Interviewer: What chemical problem does this site pose?

Designer: The target, the predicted N-acetyltransferase YhbS, offers helix, strand and loop surfaces where acidic and basic side chains sit among hydrophobic ones. Our antibody Fv has to accommodate that mixture. All structures and binding outcomes here are predicted, not measured.

Interviewer: We number sequentially along each chain. The target sequence is: MTVISGLSTVIRKHDKEKQMVTIKEERVSAAEYIDFLKRTDLGSQYPKERFEQRIEKLVRNVSISLIARNGEGLIVGALFGLTDFCYWLYITDLGVDRNYERQGIATRLMKTAHEIAGGEKDIAVYLIANEDAVPFYEKIGMKKANDVMQYNHIEWTEWTVE

The starting antibody is: VH: EVQLVESGGGLVQPGGSLRLSCAASGFDFDDNGMSWVRQAPGKGLEWVSLIYSLGVTNYADSVKGRFIISRDNSKNTLYLQMNSLRAEDTAVYYCARLKPPRTLYVWGQGTTVTVSS VL: DIQLTQSPSFLSASVGDRVTITCRASQGNSIFSAWYQQKPGKAPKLLIYGASSLESGVPSRFSGSGSGTEFKLTISSLQPEDFATYYCQQGQRYGSITFGQGTRLEIK

Co-folded model of the target and the binder:
């Protein structure tokens, strides 16, 4: 019977999830990033219209591109940001593979991006958080801001990257 | 008062290994990136590796796969593990503090590595 | 990869002279450009970062400029302590750092 086999599977999966994750500055292809989006809670972040074409521009044009890979080379975390390297950093994307959550990857990505942009004393960081993610950002010391203005009249077709 | 002191250099045979250390004081090591730069006798500066405060690393192509940069924030110490050493690795090795985004603004005095039969 | 070429590789000048050292990148981002001074037997010292920003404690006779792929270090009036080797540096897009080959500035 199979009960003992279930315990062994859990132990091996946990050990894999603790396998070394390496973070590097690198660019990724649109195809590789789209595959990553499917494995994260970001799968519905972007609209369907011209999706692949727009992701190609996104991965090429961001100022900061930090990629976490597991020991097999699979993307398991990503951060994209826009920065002037002297005042502002805007985080456009922050995601972690669902199987790699709660291992500090998102915190490492955020702090490293801040460091690359110019450090905590010189750089203000802004982002738009999903409601579910607000507690994470508050835990790492971010605050909701009252004076952020948006102009967004875009009508987008909601969908989830399959 | 910011001080970086390298140690661990010496004479080693080709194919050997050596571990360099850089002791840091006078600043918050935990919040700063660090780098190794080397200079062969009579030659220019060559960047070797960097490490950001939370362990994100990068390496020059010439050392990738052979050298491992690391840090111990509890000891305010930067390390460079050098494996499979070659004659062309002979140099003075400096540690340096990163000034974001990628400038090196405080340098140690260096430690000498000689790779020779 | 970005290649950095400094010109001249060697320069002989007199105290009081104005000198300019040029660094040309095969491609690059001027935000990551820096200049270093090194005297014999000593560690390098940062002079200029971000192409044109003067590091704290560096005399105002040093200045940096540049855009695109060409960057310059200018010393407006050489002093005896300025005779040294100078290196330009640029951070590459994928987290690497590259130095120029150096310019040795000697007394005439």

What happens with VH Ser53His, Leu54Tyr and Val56Tyr together?

Designer: That candidate is expected to be a much weaker binder. In the starting design, VH Ser53 hydrogen-bonds to target Glu115, Leu54 lies against target Arg108 and Lys111, and Val56 against target Ile23 and Thr112. Afterward, the antibody cannot be placed reliably. Three rings may crowd this part of CDR-H2, but no single swap can be blamed.

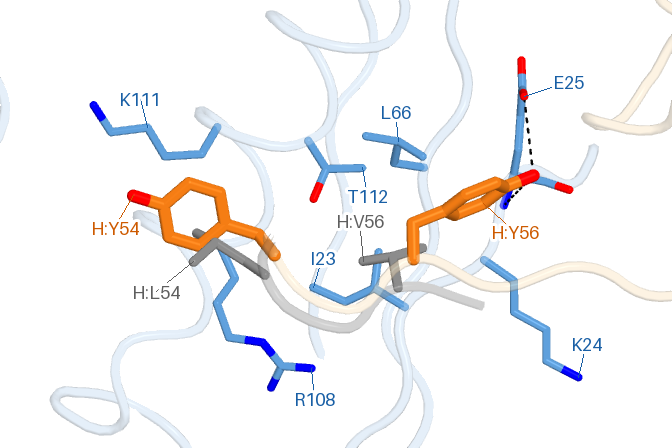
VH Leu54Tyr and Val56Tyr near target Ile23, Arg108, Lys111 and Thr112, with old side chains gray, new ones orange and target residues blue. The close-ups each come from a single predicted structure, whose polar contacts are dashed; a bond that most other predictions lack is treated as absent in the text.

Interviewer: And VH Asn58Ser?

Designer: It is expected to bind about as well as the starting design. Neither side chain contacts the target consistently, so shortening this polar residue seems to cost nothing here.

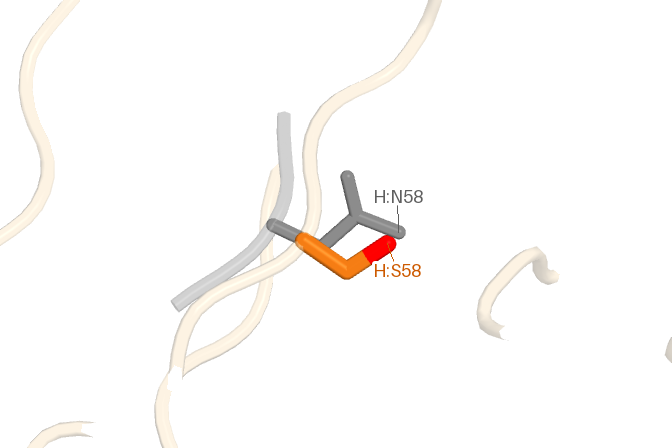
VH Asn58Ser, with no target residue close enough to draw.

Interviewer: How about VH Leu54Trp and Pro101Ile with VL Phe32Trp?

Designer: The prediction is a far weaker binder, with no dependable binding arrangement. Beforehand, VH Leu54 meets the target helix, VH Pro101 grazes target Phe85 and Ile116, and VL Phe32 rests on Phe85. Added bulk or losing proline's rigidity in CDR-H3 could be responsible.

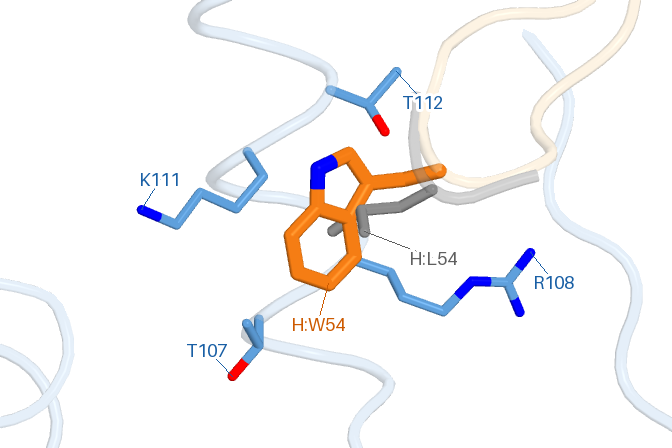
VH Leu54Trp beside target Thr107, Arg108, Lys111 and Thr112.

Interviewer: What does VL Phe32Ile do alone?

Designer: Predicted binding is essentially unchanged. Isoleucine loses the ring's contact with target Phe85, which suggests that this aromatic pairing contributes little.

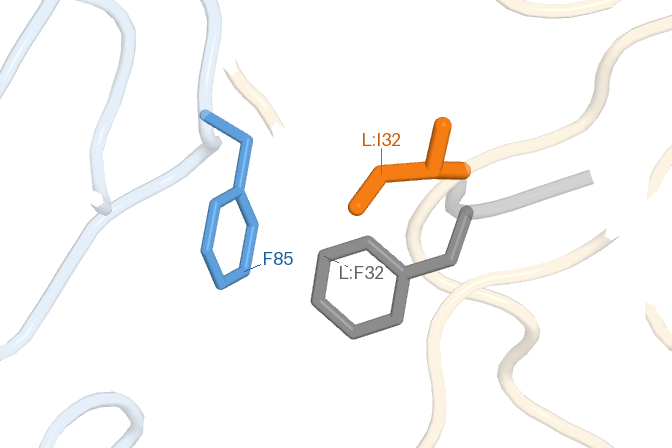
VL Phe32Ile beside target Phe85.

Interviewer: And VH Leu54Glu?

Designer: We expect neither a stronger nor a weaker binder. Glutamate keeps the backbone hydrogen bond to target Arg108, still lies along Arg108 and Lys111, and adds a salt bridge to Lys111. The cost of pulling water off those charges may cancel the gain. The starting design remains the current lead.

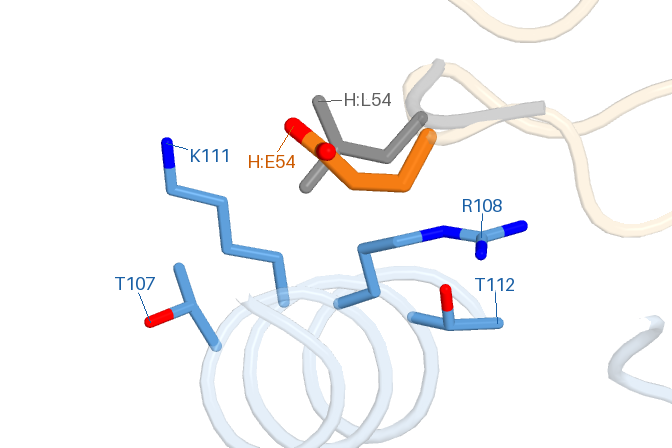
VH Leu54Glu beside target Arg108, Lys111 and Thr112.

Interviewer: What about VH Ser53Gly?

Designer: This is expected to be a weaker binder. Serine holds target Glu115 through both backbone and side chain, while glycine keeps only the backbone bond. The missing hydroxyl is the likely cause, though extra flexibility could contribute.

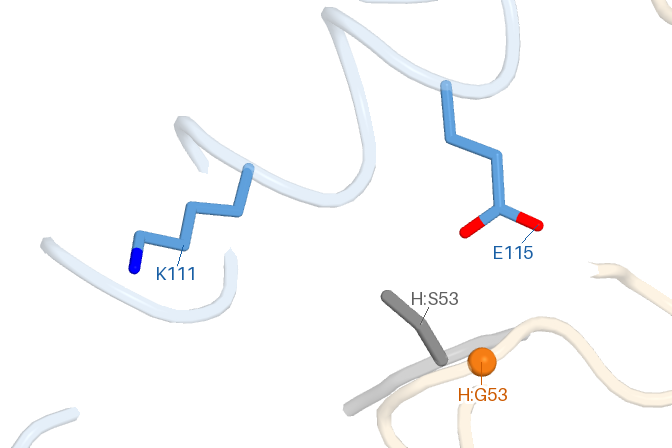
VH Ser53Gly near target Lys111 and Glu115.

Interviewer: How does VL Arg93Asp fare?

Designer: It is expected to be a stronger binder and becomes the current lead. The arginine in CDR-L3 puts a positive charge close to target Arg27. Aspartate replaces that likely repulsion with a salt bridge.

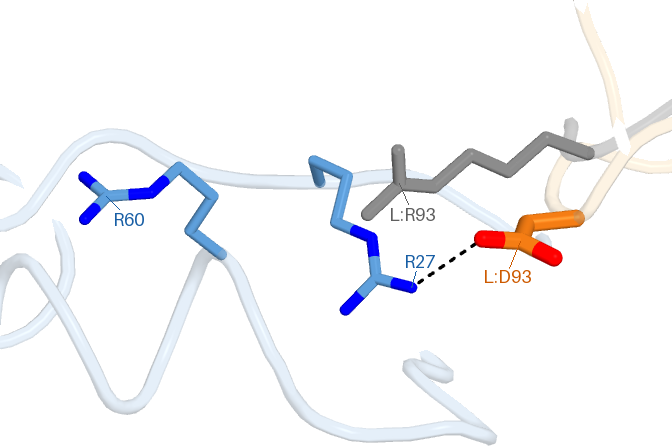
VL Arg93Asp near target Arg27 and Arg60.

Interviewer: Then VL Tyr94Val?

Designer: Expected binding stays level with the current lead. Tyrosine leans on target Glu26 and Arg27 and hydrogen-bonds to Arg27. Valine gives up that bond but also touches target Glu25, perhaps an even trade. Tyrosine stays.

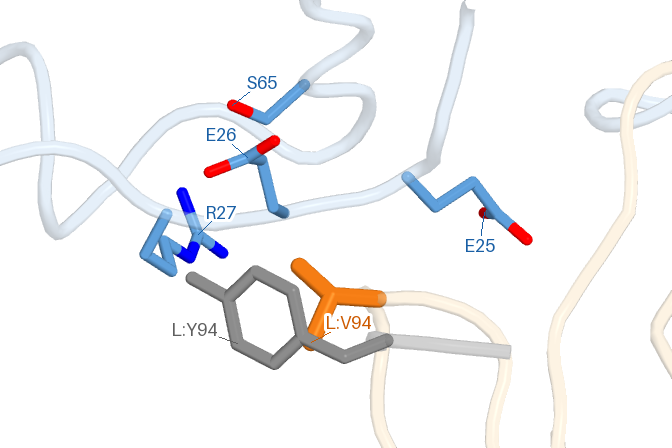
VL Tyr94Val near target Glu25, Glu26, Arg27 and Ser65.

Interviewer: And VL Gln92Leu?

Designer: No real change in binding is predicted. Neither residue makes lasting contact with the target, so the added hydrophobic surface apparently has no partner.

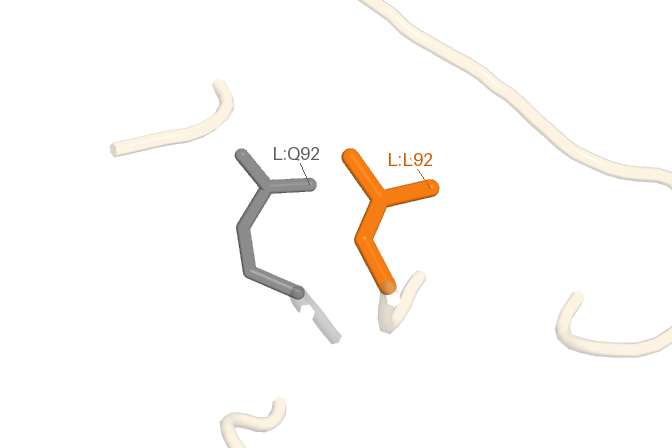
VL Gln92Leu, with no target residue within drawing range.

Interviewer: What comes of VH Ser53Thr with VL Asp93Ser and Ser96Gly?

Designer: Together they give what is expected to be a stronger binder, so all three enter the current lead. VH Thr53 keeps both hydrogen bonds to target Glu115 and also nestles against it. VL Ser93 exchanges the salt bridge for a backbone hydrogen bond with target Arg27, while VL position 96 has no persistent contact either way.

Elsewhere, VH Thr57 now pairs backbone to backbone with target Ile23 and Glu25, much as neighboring strands do, and VH Asn58 hydrogen-bonds to Glu25. VH Gly33 loses its backbone bond to target Glu115, and VH Arg102 its salt bridge to Glu25. The antibody seems to settle differently, and no one swap can take the credit.

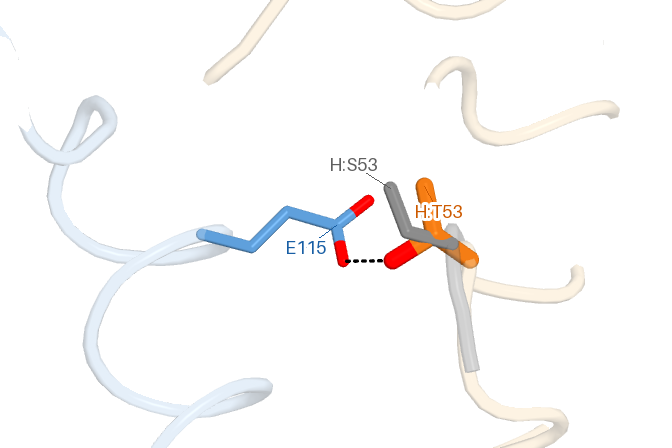
VH Ser53Thr beside target Glu115.

Interviewer: What about VH Asn58Arg?

Designer: A much weaker binder is expected. Asparagine now touches and hydrogen-bonds to target Glu25, and with arginine no trustworthy complex emerges. Although the charges are complementary, the long side chain may not fit. Serine was tolerated here, but before this contact formed.

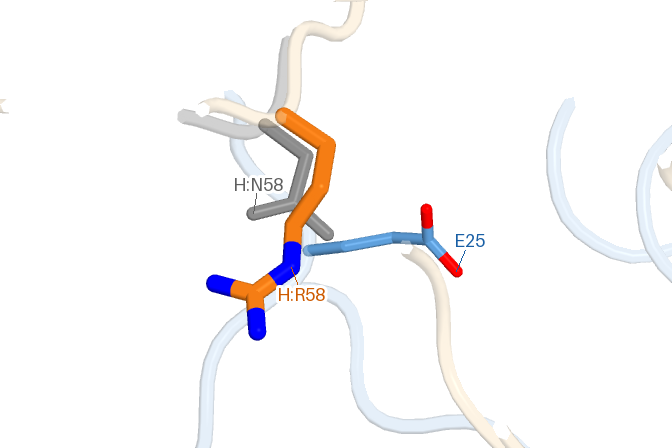
VH Asn58Arg beside target Glu25.

Interviewer: And VL Tyr94Val on the current lead?

Designer: This time it is expected to be a stronger binder, and we carry it forward. Tyrosine now only brushes target Glu25 and Arg27, whereas valine sits against Glu25, Glu26, Arg27, Ile64 and Ser65. VH Pro100 gains contact with target Glu115 and Ile116, and VH Arg102 regains its salt bridge to Glu25. With tyrosine's hydrogen bond already gone, the smaller residue probably has little to lose and allows a closer approach.

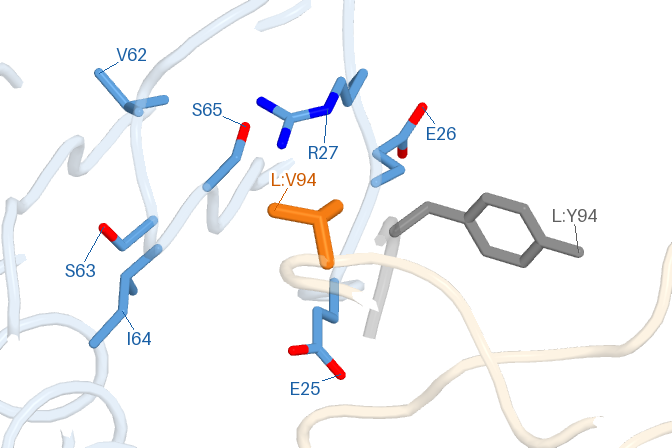
VL Tyr94Val among target Glu25, Glu26, Arg27, Ile64 and Ser65.

Interviewer: How do VH Tyr52Arg, Leu54Val and Gly55Ala do?

Designer: That combination is expected to be a far weaker binder, and its position on the target becomes uncertain. VH Tyr52 had hydrogen-bonded to target Glu25 while covering Thr112, Glu115 and Ile116. VH Leu54 lay along target Arg108 and Lys111, and VH Gly55 skimmed target Ile23 and Arg108. Losing the ring is a plausible cause, but so is shortening position 54 or restricting the glycine's backbone.

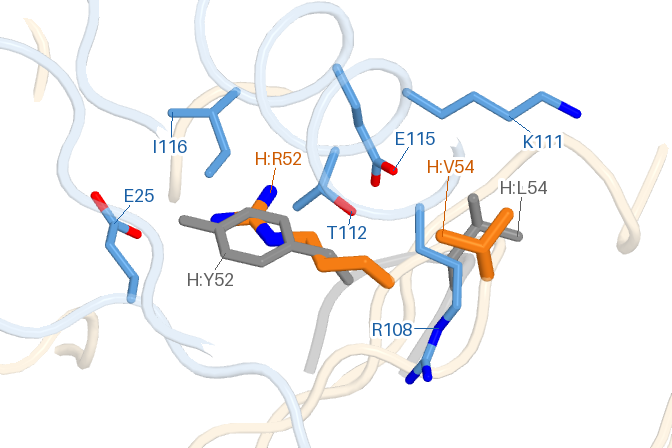
VH Tyr52Arg and Leu54Val near target Glu25, Arg108, Lys111, Thr112, Glu115 and Ile116.

Interviewer: And VL Gln92Leu in this setting?

Designer: Again, it is expected to bind about equally well. Neither side chain engages the target steadily, and glutamine stays.

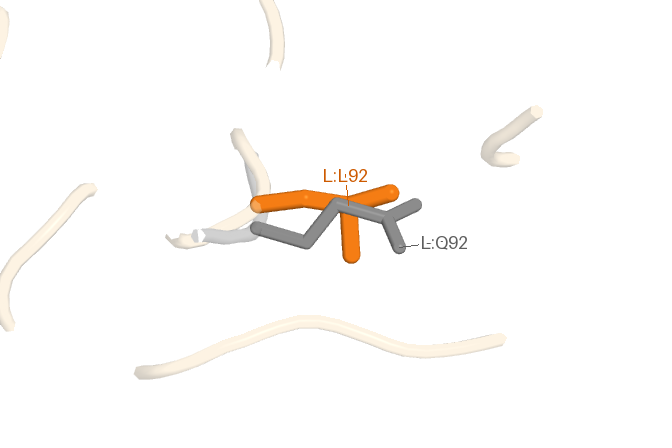
VL Gln92Leu, with no target residue near enough to show.

Interviewer: Which design comes out best?

Designer: The current lead, carrying VH Ser53Thr and VL Arg93Ser, Tyr94Val and Ser96Gly. It is expected to be a much stronger binder than the start, and its interface is confidently predicted.

Its sequence is: VH: EVQLVESGGGLVQPGGSLRLSCAASGFDFDDNGMSWVRQAPGKGLEWVSLIYTLGVTNYADSVKGRFIISRDNSKNTLYLQMNSLRAEDTAVYYCARLKPPRTLYVWGQGTTVTVSS VL: DIQLTQSPSFLSASVGDRVTITCRASQGNSIFSAWYQQKPGKAPKLLIYGASSLESGVPSRFSGSGSGTEFKLTISSLQPEDFATYYCQQGQSVGGITFGQGTRLEIK

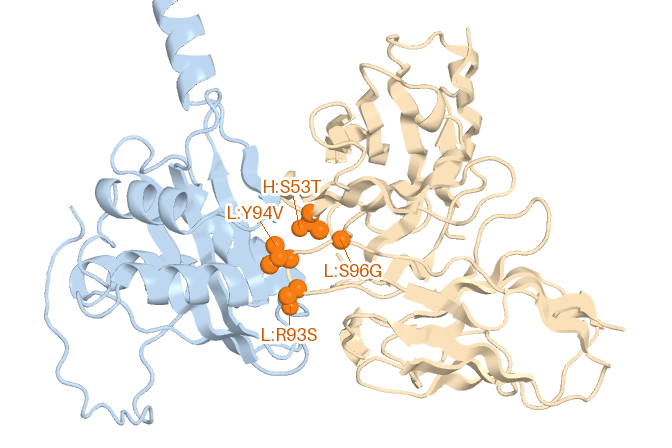
The whole final complex, with the target pale blue, the binder pale orange and side chains that differ from the start as orange spheres.

Interviewer: So what does this target want from a binder?

Designer: The predictions favor a CDR-H2 that spans target helix and strand. That means tyrosine at VH 52, a small hydroxyl side chain at VH 53 for target Glu115, and leucine or glutamate at VH 54 along target Arg108 and Lys111. VH Val56 covers target Ile23, the Thr57 backbone pairs with that strand, and VH Asn58 and Arg102 hold target Glu25. VH Pro100 meets the helix, while VH Pro101 and VL Ile31 and Phe32 meet target Phe85, though the Phe32 ring appears dispensable.

In CDR-L3, they favor aspartate or serine at VL 93 and, once the surrounding swaps are in place, compact valine at VL 94. They argue against positive charge near target Arg27, glycine at VH 53, arginine at VH 58, and combinations that add bulk to CDR-H2.